# Designing a minibinder against an Omp19 domain protein

The target is an alkaline proteinase inhibitor/outer membrane lipoprotein Omp19 domain-containing protein from Moraxellaceae, possibly just one domain of it. The site consists mostly of strands and loops, with a mix of aromatic, polar and positively charged side chains.

Target sequence: MWKQVAALASGLLMSSIVTAADPKIESSKASLYVGKWVMACGTLAEINHLPNRHYMNFDKKYPNQSLTALVWNKDYRWFENRYGKIDNYVGYRFCVSGAIAATQNRLQINVTNPQFIRLMAD

Starting binder, 88 residues: QITFQEFLDMSLKDLLELFKRVVPSGNRERMKTLFRMLNNSEDEEESEAIGRQMYELLQSAGGYSSYGEESSEDFDEFWEEFEESEDQ

In silico complex, binder last:
């Protein structure tokens, strides 16, 4: 007689099949993820406005920030359309998604679309 | 005279307003070109190079203002055009 076999035991690997989500990390740990696409979350400590670009510094102010989100001025308008004047949200928790690059003296994510920056409610 | 750090801290509006006061008429088209290039740049090194050229041009002006009403007229027109596009 053909038997049911222990083949059922092989089906226990189901939990490891779905891993599509980007790693969610604390922005203070960004140095461990250089070159990786992540969702980094932390406190927005300041926004430094240069003529054509904006640096959103996480956790601490320049030069001690753990991570910087760079937003070019043309894209910053879309972001402010979404949130209003974003300087009002300094001190709030944000998540930024993107690839972490090591630039001279800082870790950086370049953000071109406001959907990749999220204010965490509360 | 402003420092380079003070220049970097200025908004595009503040820079344009400064240029209206201090850029000699002979350099206005170049300054407008640099302003457009900076506004459209998406590269940090390029942006710094453009900003440095603008700062050097500003420093070479030495606080000089052009004679008469011509000194600000073409920047006033440029500013109005820029303001309309920025509100879009």

All structures and binding outcomes here are computed predictions, not laboratory measurements. Every mutation is in the binder, and each trial is compared with the reference, meaning the best design so far.

Trial 1. Q: Binder L38 rests against target N52 and hydrogen-bonds to it through the backbone, while S41 grazes target N52 and W72. What do L38V and S41A do? A: Predicted affinity decreases sharply, and the binder has no reliable placement. Valine is a poorer helix former than leucine and might unsettle helix 3, though either mutation could be responsible.

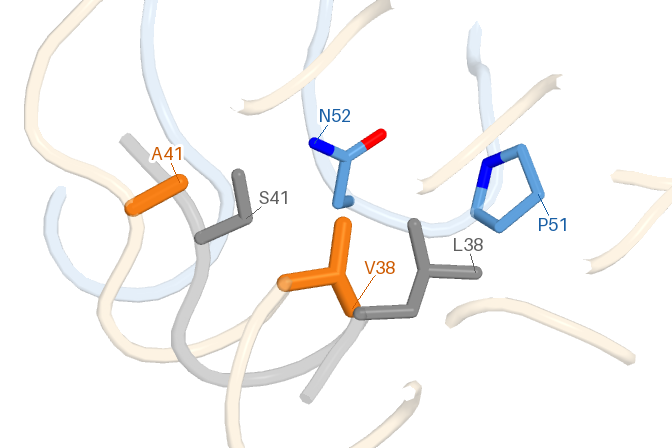
L38V and S41A near target P51 and N52, with old side chains gray, new ones orange and target residues blue. Dashes in these pictures mark polar contacts in a single prediction; the text goes by what most predictions agree on, which may be fewer bonds.

Trial 2. Q: What about Q5E and N39L, where Q5 has no lasting target contact and N39 only brushes target N73? A: The pair is expected to help and becomes the reference. L39 now sits against target P51, as does L38, and S41 gains a backbone hydrogen bond to target N52. E5 makes no steady contact, so nonpolar cover for the proline ring is the likelier explanation.

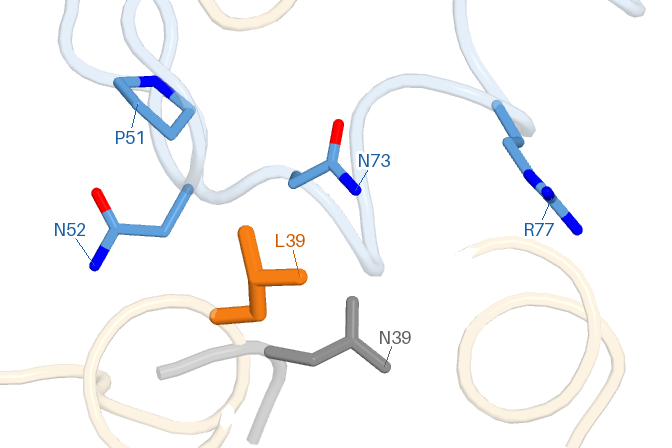
N39L with target P51, N52, N73 and R77.

Trial 3. Q: L38 covers target P51 and N52, E42 pairs with target K74 beside W72, and E48 skims target R53 and Q104. E44 lies against the target's Y55, L70 and W72, hydrogen-bonds to Y55 and Q108, and forms a salt bridge with R106. How do L38F, E42S, E44P and E48R fare? A: They are expected to hurt badly, and no dependable complex emerges. Removing three acids opposite a basic surface may be costly, and proline could also distort helix 4.

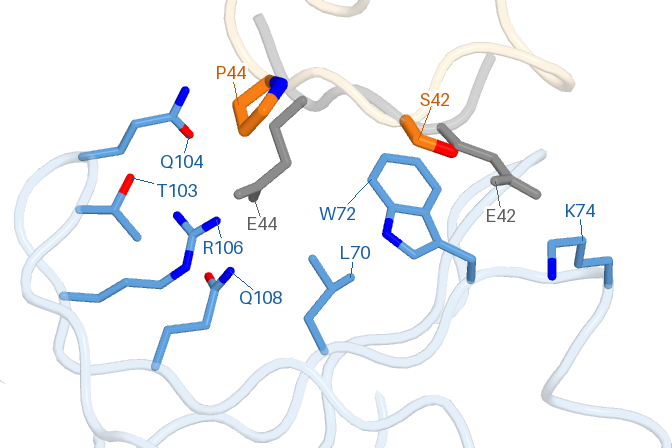
E44P and E42S on the earlier design's pose, near target W72, K74, R106 and Q108.

Trial 4. Q: D9 hardly reaches target L50 and Y62, E42 forms a salt bridge with target K74, and binder S72 has no steady contact. What follows from D9Y, E42D and S72D? A: Predicted affinity increases, and all three carry forward. Y9 nestles among the target's N48, L50, Y55 and Y62, and E5 gains a hydrogen bond to Y62. D42 loses the salt bridge and D72 has no steady partner, which points to the ring filling a largely nonpolar patch as the probable benefit.

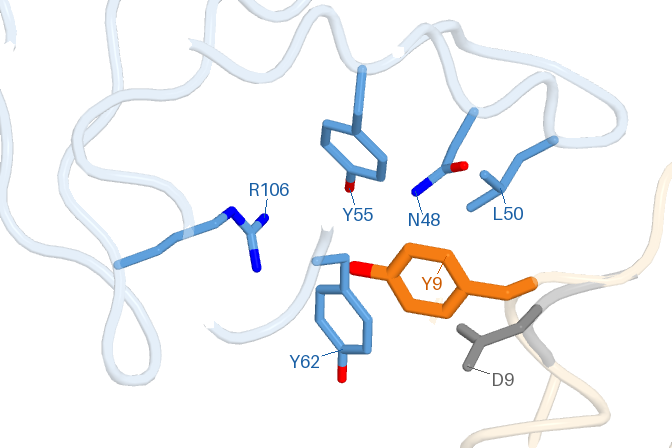
D9Y among target N48, L50, Y55 and Y62.

Trial 5. Q: L15 and L38 touch target P51, S41 bonds to target N52, and E44 holds its polar network. What happens with L15F, L38Y, S41D and E44V? A: A large decrease in affinity is predicted. The new rings keep the old contacts and D42 gains one with target K74, but D41 loses its hydrogen bond, Y9 leaves target N48, and V44 retains only target W72. The lost polar bonds plausibly contribute.

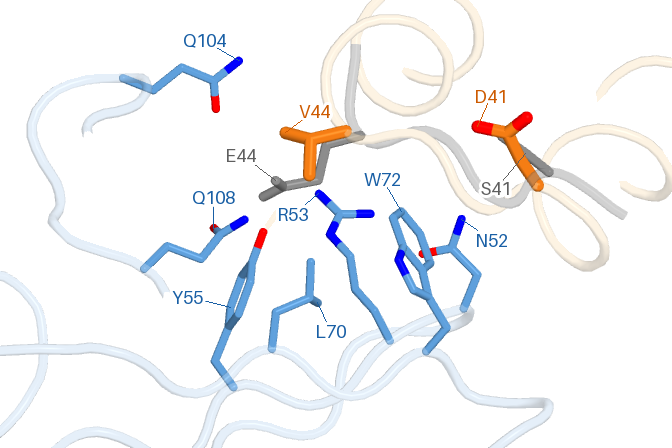
E44V and S41D near target N52, Y55, W72 and Q108.

Trial 6. Q: L12 leans on target P51, E44 pairs with target R106, and E48 now hydrogen-bonds to target Q104. How does the binder respond to L12I, E44I and E48L? A: Predicted affinity falls steeply, leaving the binding mode uncertain. Nonpolar side chains cannot supply the bonds of the two glutamates, although the altered shape at position 12 may matter too.

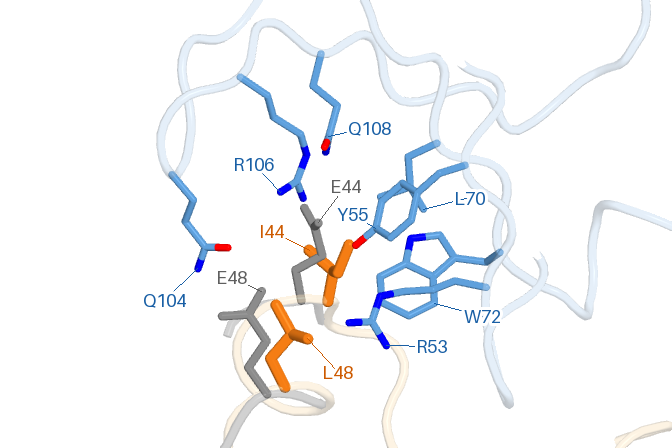
E44I and E48L on the earlier design's pose, near target Q104, R106 and Q108.

Trial 7. Q: L38, S41 and S47 all hydrogen-bond to target N52, the first two through the backbone. What comes of L38Q, S41M and S47W? A: Predicted affinity is about the same, so the reference stays. The binder adopts a different pose in which both backbone bonds survive. W47 trades its hydrogen bond for contact with target R53 and W72, perhaps offsetting the packing lost at position 38.

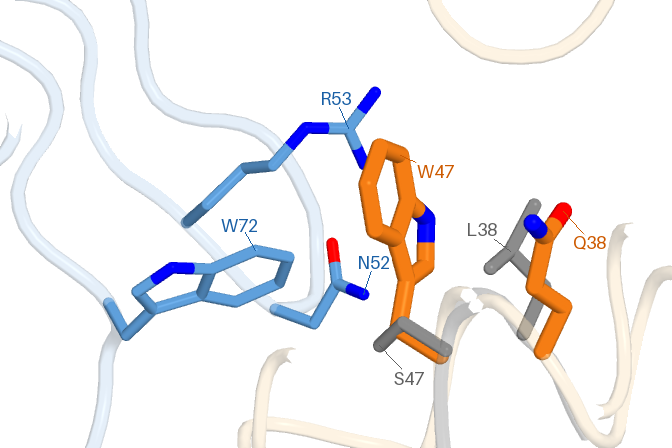
S47W and L38Q near target N52, R53 and W72, with the old binder laid onto the new pose.

Trial 8. Q: L8 grazes target L50, while F35, G51 and L58 have no regular contact with the target. What is the effect of L8A, F35M, G51E and L58Y? A: This set is expected to help, and it becomes the reference. Binder E51 forms a salt bridge with target R53, and D42 settles against target K74. The charge pair is a plausible cause, and replacing glycine may steady helix 4, but no mutation is tested alone.

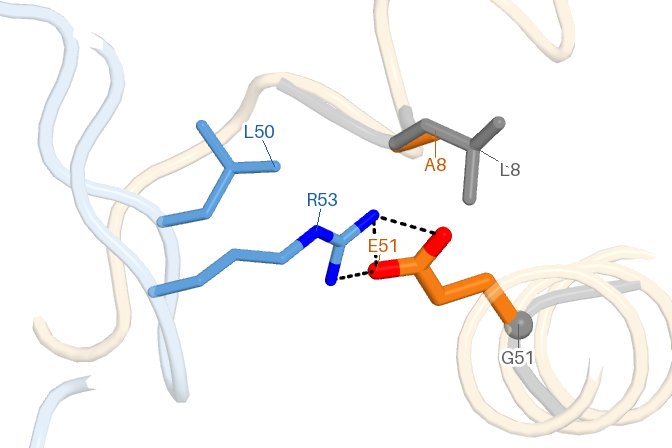
G51E and L8A with target L50 and R53.

Trial 9. Q: S11 lightly touches target H49 and P51, L38 covers target P51, and both L38 and S41 bond to target N52. Where do S11Y, L38K and S41N lead? A: They lead to a large decrease in predicted affinity, with no trustworthy placement. Crowding around this target loop is conceivable, but there are no new contacts to explain the result.

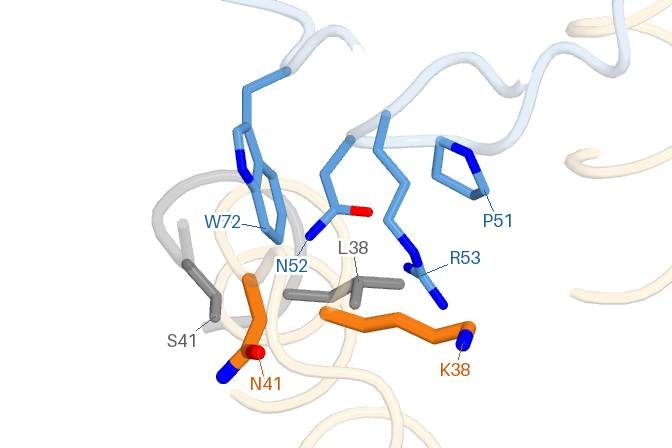
L38K and S41N on the earlier design's pose, near target P51, N52 and R53.

Trial 10. Q: L38 lies against target P51 and N52, and E44 bonds to target Y55, R106 and Q108. What do L38R and E44R do? A: Predicted affinity is essentially unchanged, and neither is kept. R38 preserves the backbone bond and the contact with target P51 but approaches the like-charged target R53. R44 touches only target W72. The contacts don't explain this tolerance, but it shows that E44's network is not indispensable in the model.

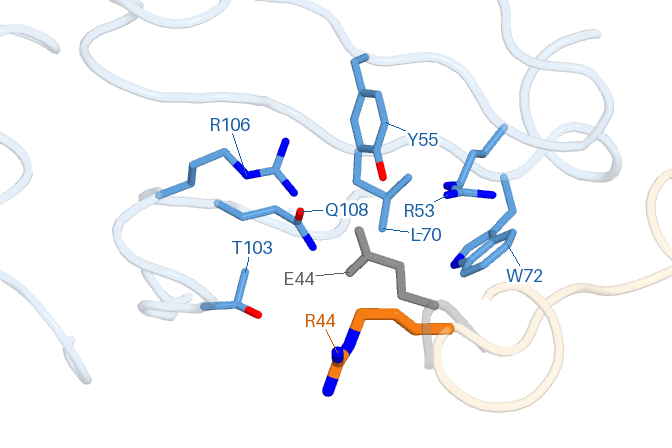
E44R near target Y55, W72, R106 and Q108.

Trial 11. Q: S41 bonds to target N52, D42 rests on target W72 and K74, and E44 pairs with target R106. What about S41Q, D42V and E44R? A: The combination is expected to hurt severely, and the model finds no convincing complex. Since E44R is tolerated alongside L38R, suspicion falls on the loop mutations, or on losing both acids at once.

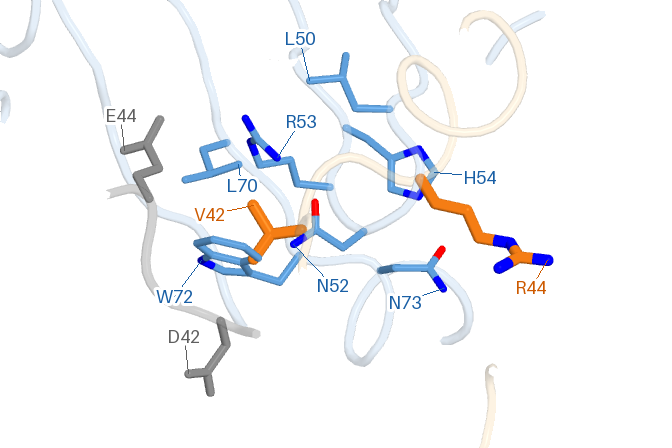
E44R and D42V on the earlier design's pose, near target N52, R53 and W72.

Trial 12. Q: What if only that loop changes, with S41R and D42G replacing the residues that meet target N52, W72 and K74? A: Predicted affinity decreases greatly, with no well-defined binding position. Swapping a negative charge for a positive one near target K74 may be unfavorable, and glycine could loosen the loop.

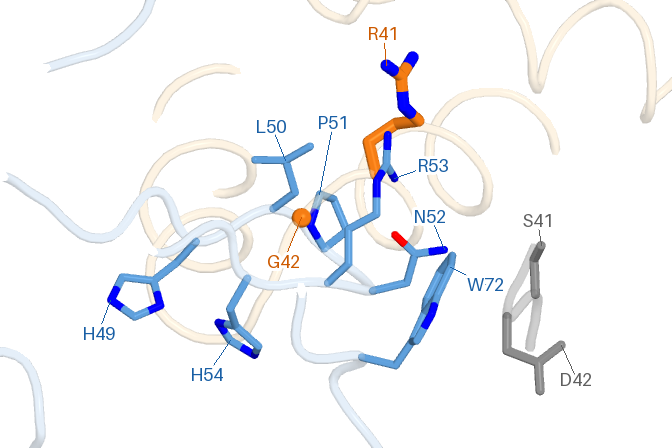
D42G and S41R on the earlier design's pose, near target N52, R53 and W72.

Trial 13. Q: E5 hydrogen-bonds to target Y62, D43 skims target W72, and S47 hydrogen-bonds to target N52. How do E5I, D43V and S47W fare? A: They are expected to hurt considerably. I5 loses its bond, while W47 again meets target R53 and W72. A8 and D42 gain bonds to target R53 and K74, but Y9, L38 and E44 lose links to target L50, N52 and Y55, respectively. Tryptophan is tolerated in trial 7, so its cost, if any, probably depends on context.

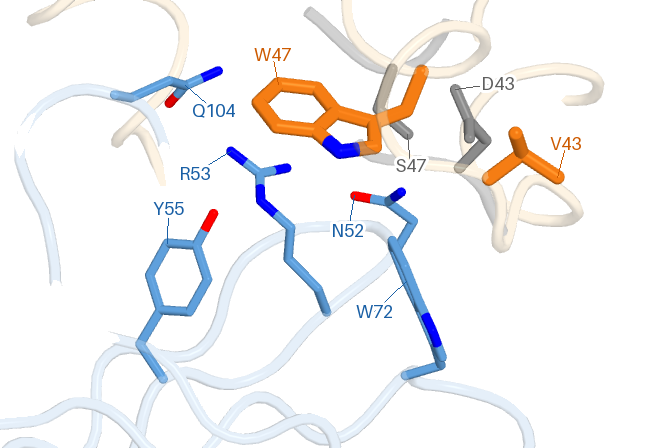
S47W and D43V near target N52, R53 and W72.

Trial 14. Q: E5 bonds to target Y62, and D42 touches target W72 and K74. What happens when E5D and D42E change their lengths? A: Predicted affinity holds roughly steady, and the reference is retained. D5 scarcely reaches target Y62, and E42 contacts only target K74. Both charges are preserved, which may matter more than their exact reach.

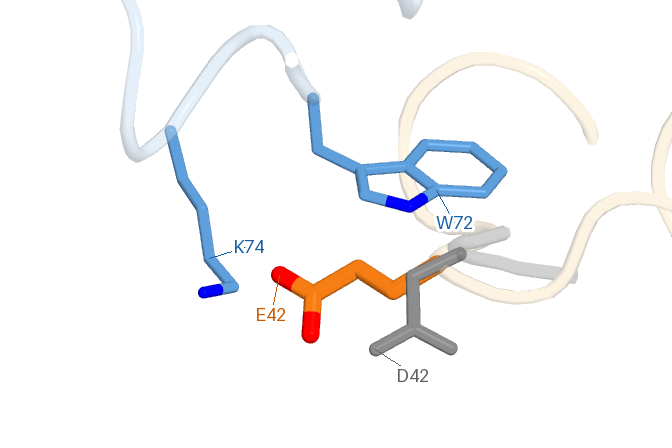
D42E beside target W72 and K74.

Trial 15. Q: A8 and L15 graze target L50 and P51, Y9 fills the patch around target Y55 and Y62, and D42 meets target W72 and K74. What follows from A8N, Y9W, L15T and D42S? A: Predicted affinity drops a long way. W9 keeps the tyrosine's partners, N8 and T15 remain peripheral, and S42 loses target K74. The missing acid may contribute, but these modest contact changes leave the size of the drop unexplained.

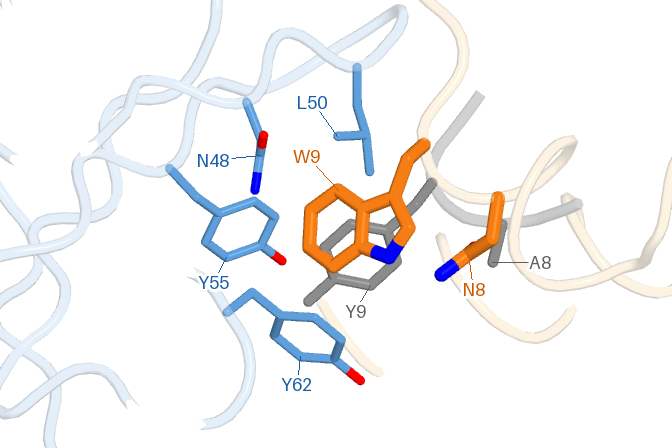
Y9W and A8N with target N48, L50, Y55 and Y62.

Trial 16. Q: Y9 touches target N48, L50, Y55 and Y62, L12 rests on target P51, and E84 has no steady partner. What do Y9F, L12V and E84A bring? A: They are expected to hurt a great deal. F9 loses target N48 and D42 loses target W72, while V12 still reaches target P51. The tyrosine hydroxyl may help seat the ring, or valine may fit helix 2 less well.

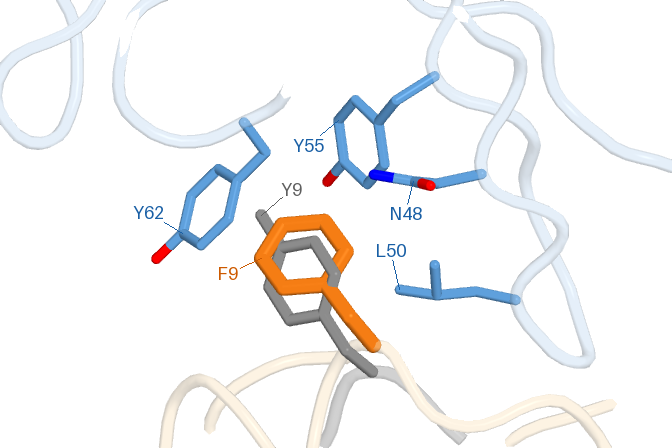
Y9F among target N48, L50, Y55 and Y62.

Trial 17. Q: L15 brushes target P51, E48 hydrogen-bonds to target Q104, and Q88 has a backbone hydrogen bond with target K85. What is the effect of L15G, E48Q and Q88M? A: Predicted affinity decreases. Q48 keeps its bond, but G15 and M88 have no steady contacts, and Y9 slips off target L50. Glycine might weaken helix 2, and neutralizing E48 could reduce attraction to the basic surface.

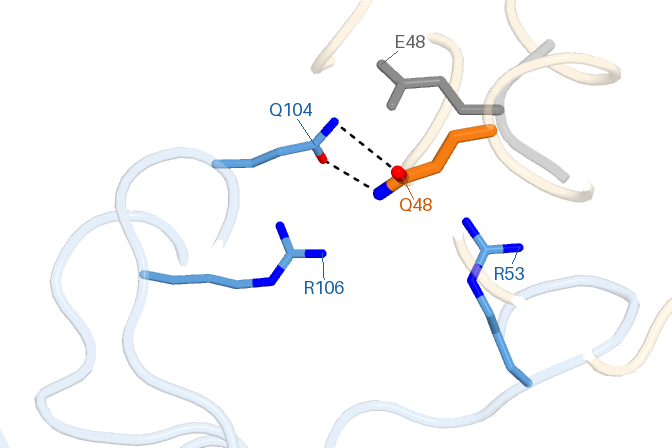
E48Q near target R53, Q104 and R106.

Trial 18. Q: E5 and Y9 both meet target Y62, L39 covers target P51, and N40 has no lasting contact. How do E5D, Y9F, L39K and N40K turn out? A: Predicted affinity decreases markedly. D5 loses its bond, and K39 leaves target P51. F9 trades target L50 for N57 and gains a backbone bond to target N48, while L12 and F82 find new contacts at target H49 and P51. E5D is tolerated in trial 14, so the altered ring, lost leucine or added positive charge seems more likely responsible.

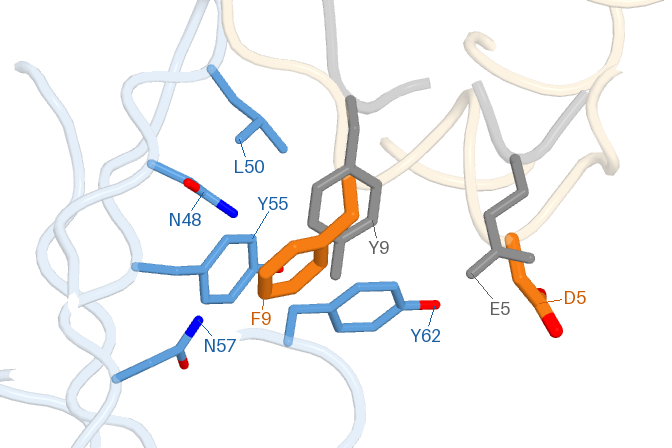
Y9F and E5D with target N48, L50, Y55, N57 and Y62.

The best design overall comes from trial 8 and carries Q5E, L8A, D9Y, F35M, N39L, E42D, G51E, L58Y and S72D. Its predicted affinity is far higher than the starting binder's, and its interface is modelled with confidence.

Final sequence: QITFEEFAYMSLKDLLELFKRVVPSGNRERMKTLMRMLLNSDDEEESEAIERQMYELYQSAGGYSSYGEESDEDFDEFWEEFEESEDQ

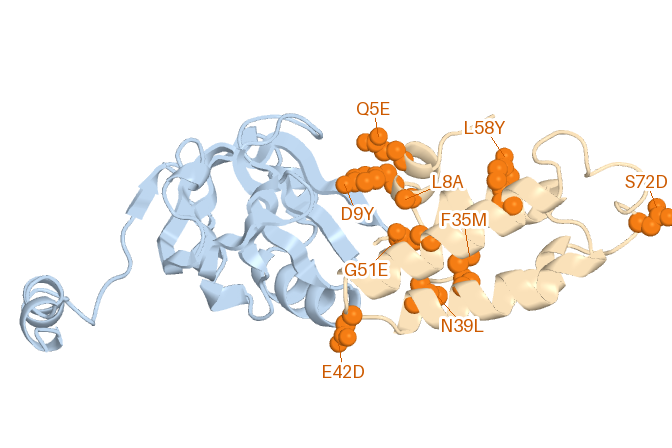
The final complex, with the target pale blue, the binder pale orange and side chains that differ from the start as orange spheres.

So what does this target want? The predictions favor tyrosine at binder position 9, against target N48, L50, Y55 and Y62, and leucines at 12, 38 and 39 around target P51. Target N52 takes backbone hydrogen bonds from positions 38 and 41, where some other side chains are tolerated, plus a bond from S47.

They also favor acids facing the basic surface: aspartate or glutamate at 42 by target K74, E44 by target R106, Y55 and Q108, E48 by target Q104, and E51 by target R53. E44 is a preference rather than a requirement, since one arginine variant holds level.

The predictions argue against removing the acid at 42, placing nonpolar residues at 44, substituting other rings at 9, or using β-branched residues at 12. Each of these is tested only alongside other mutations, so its individual cost remains an inference.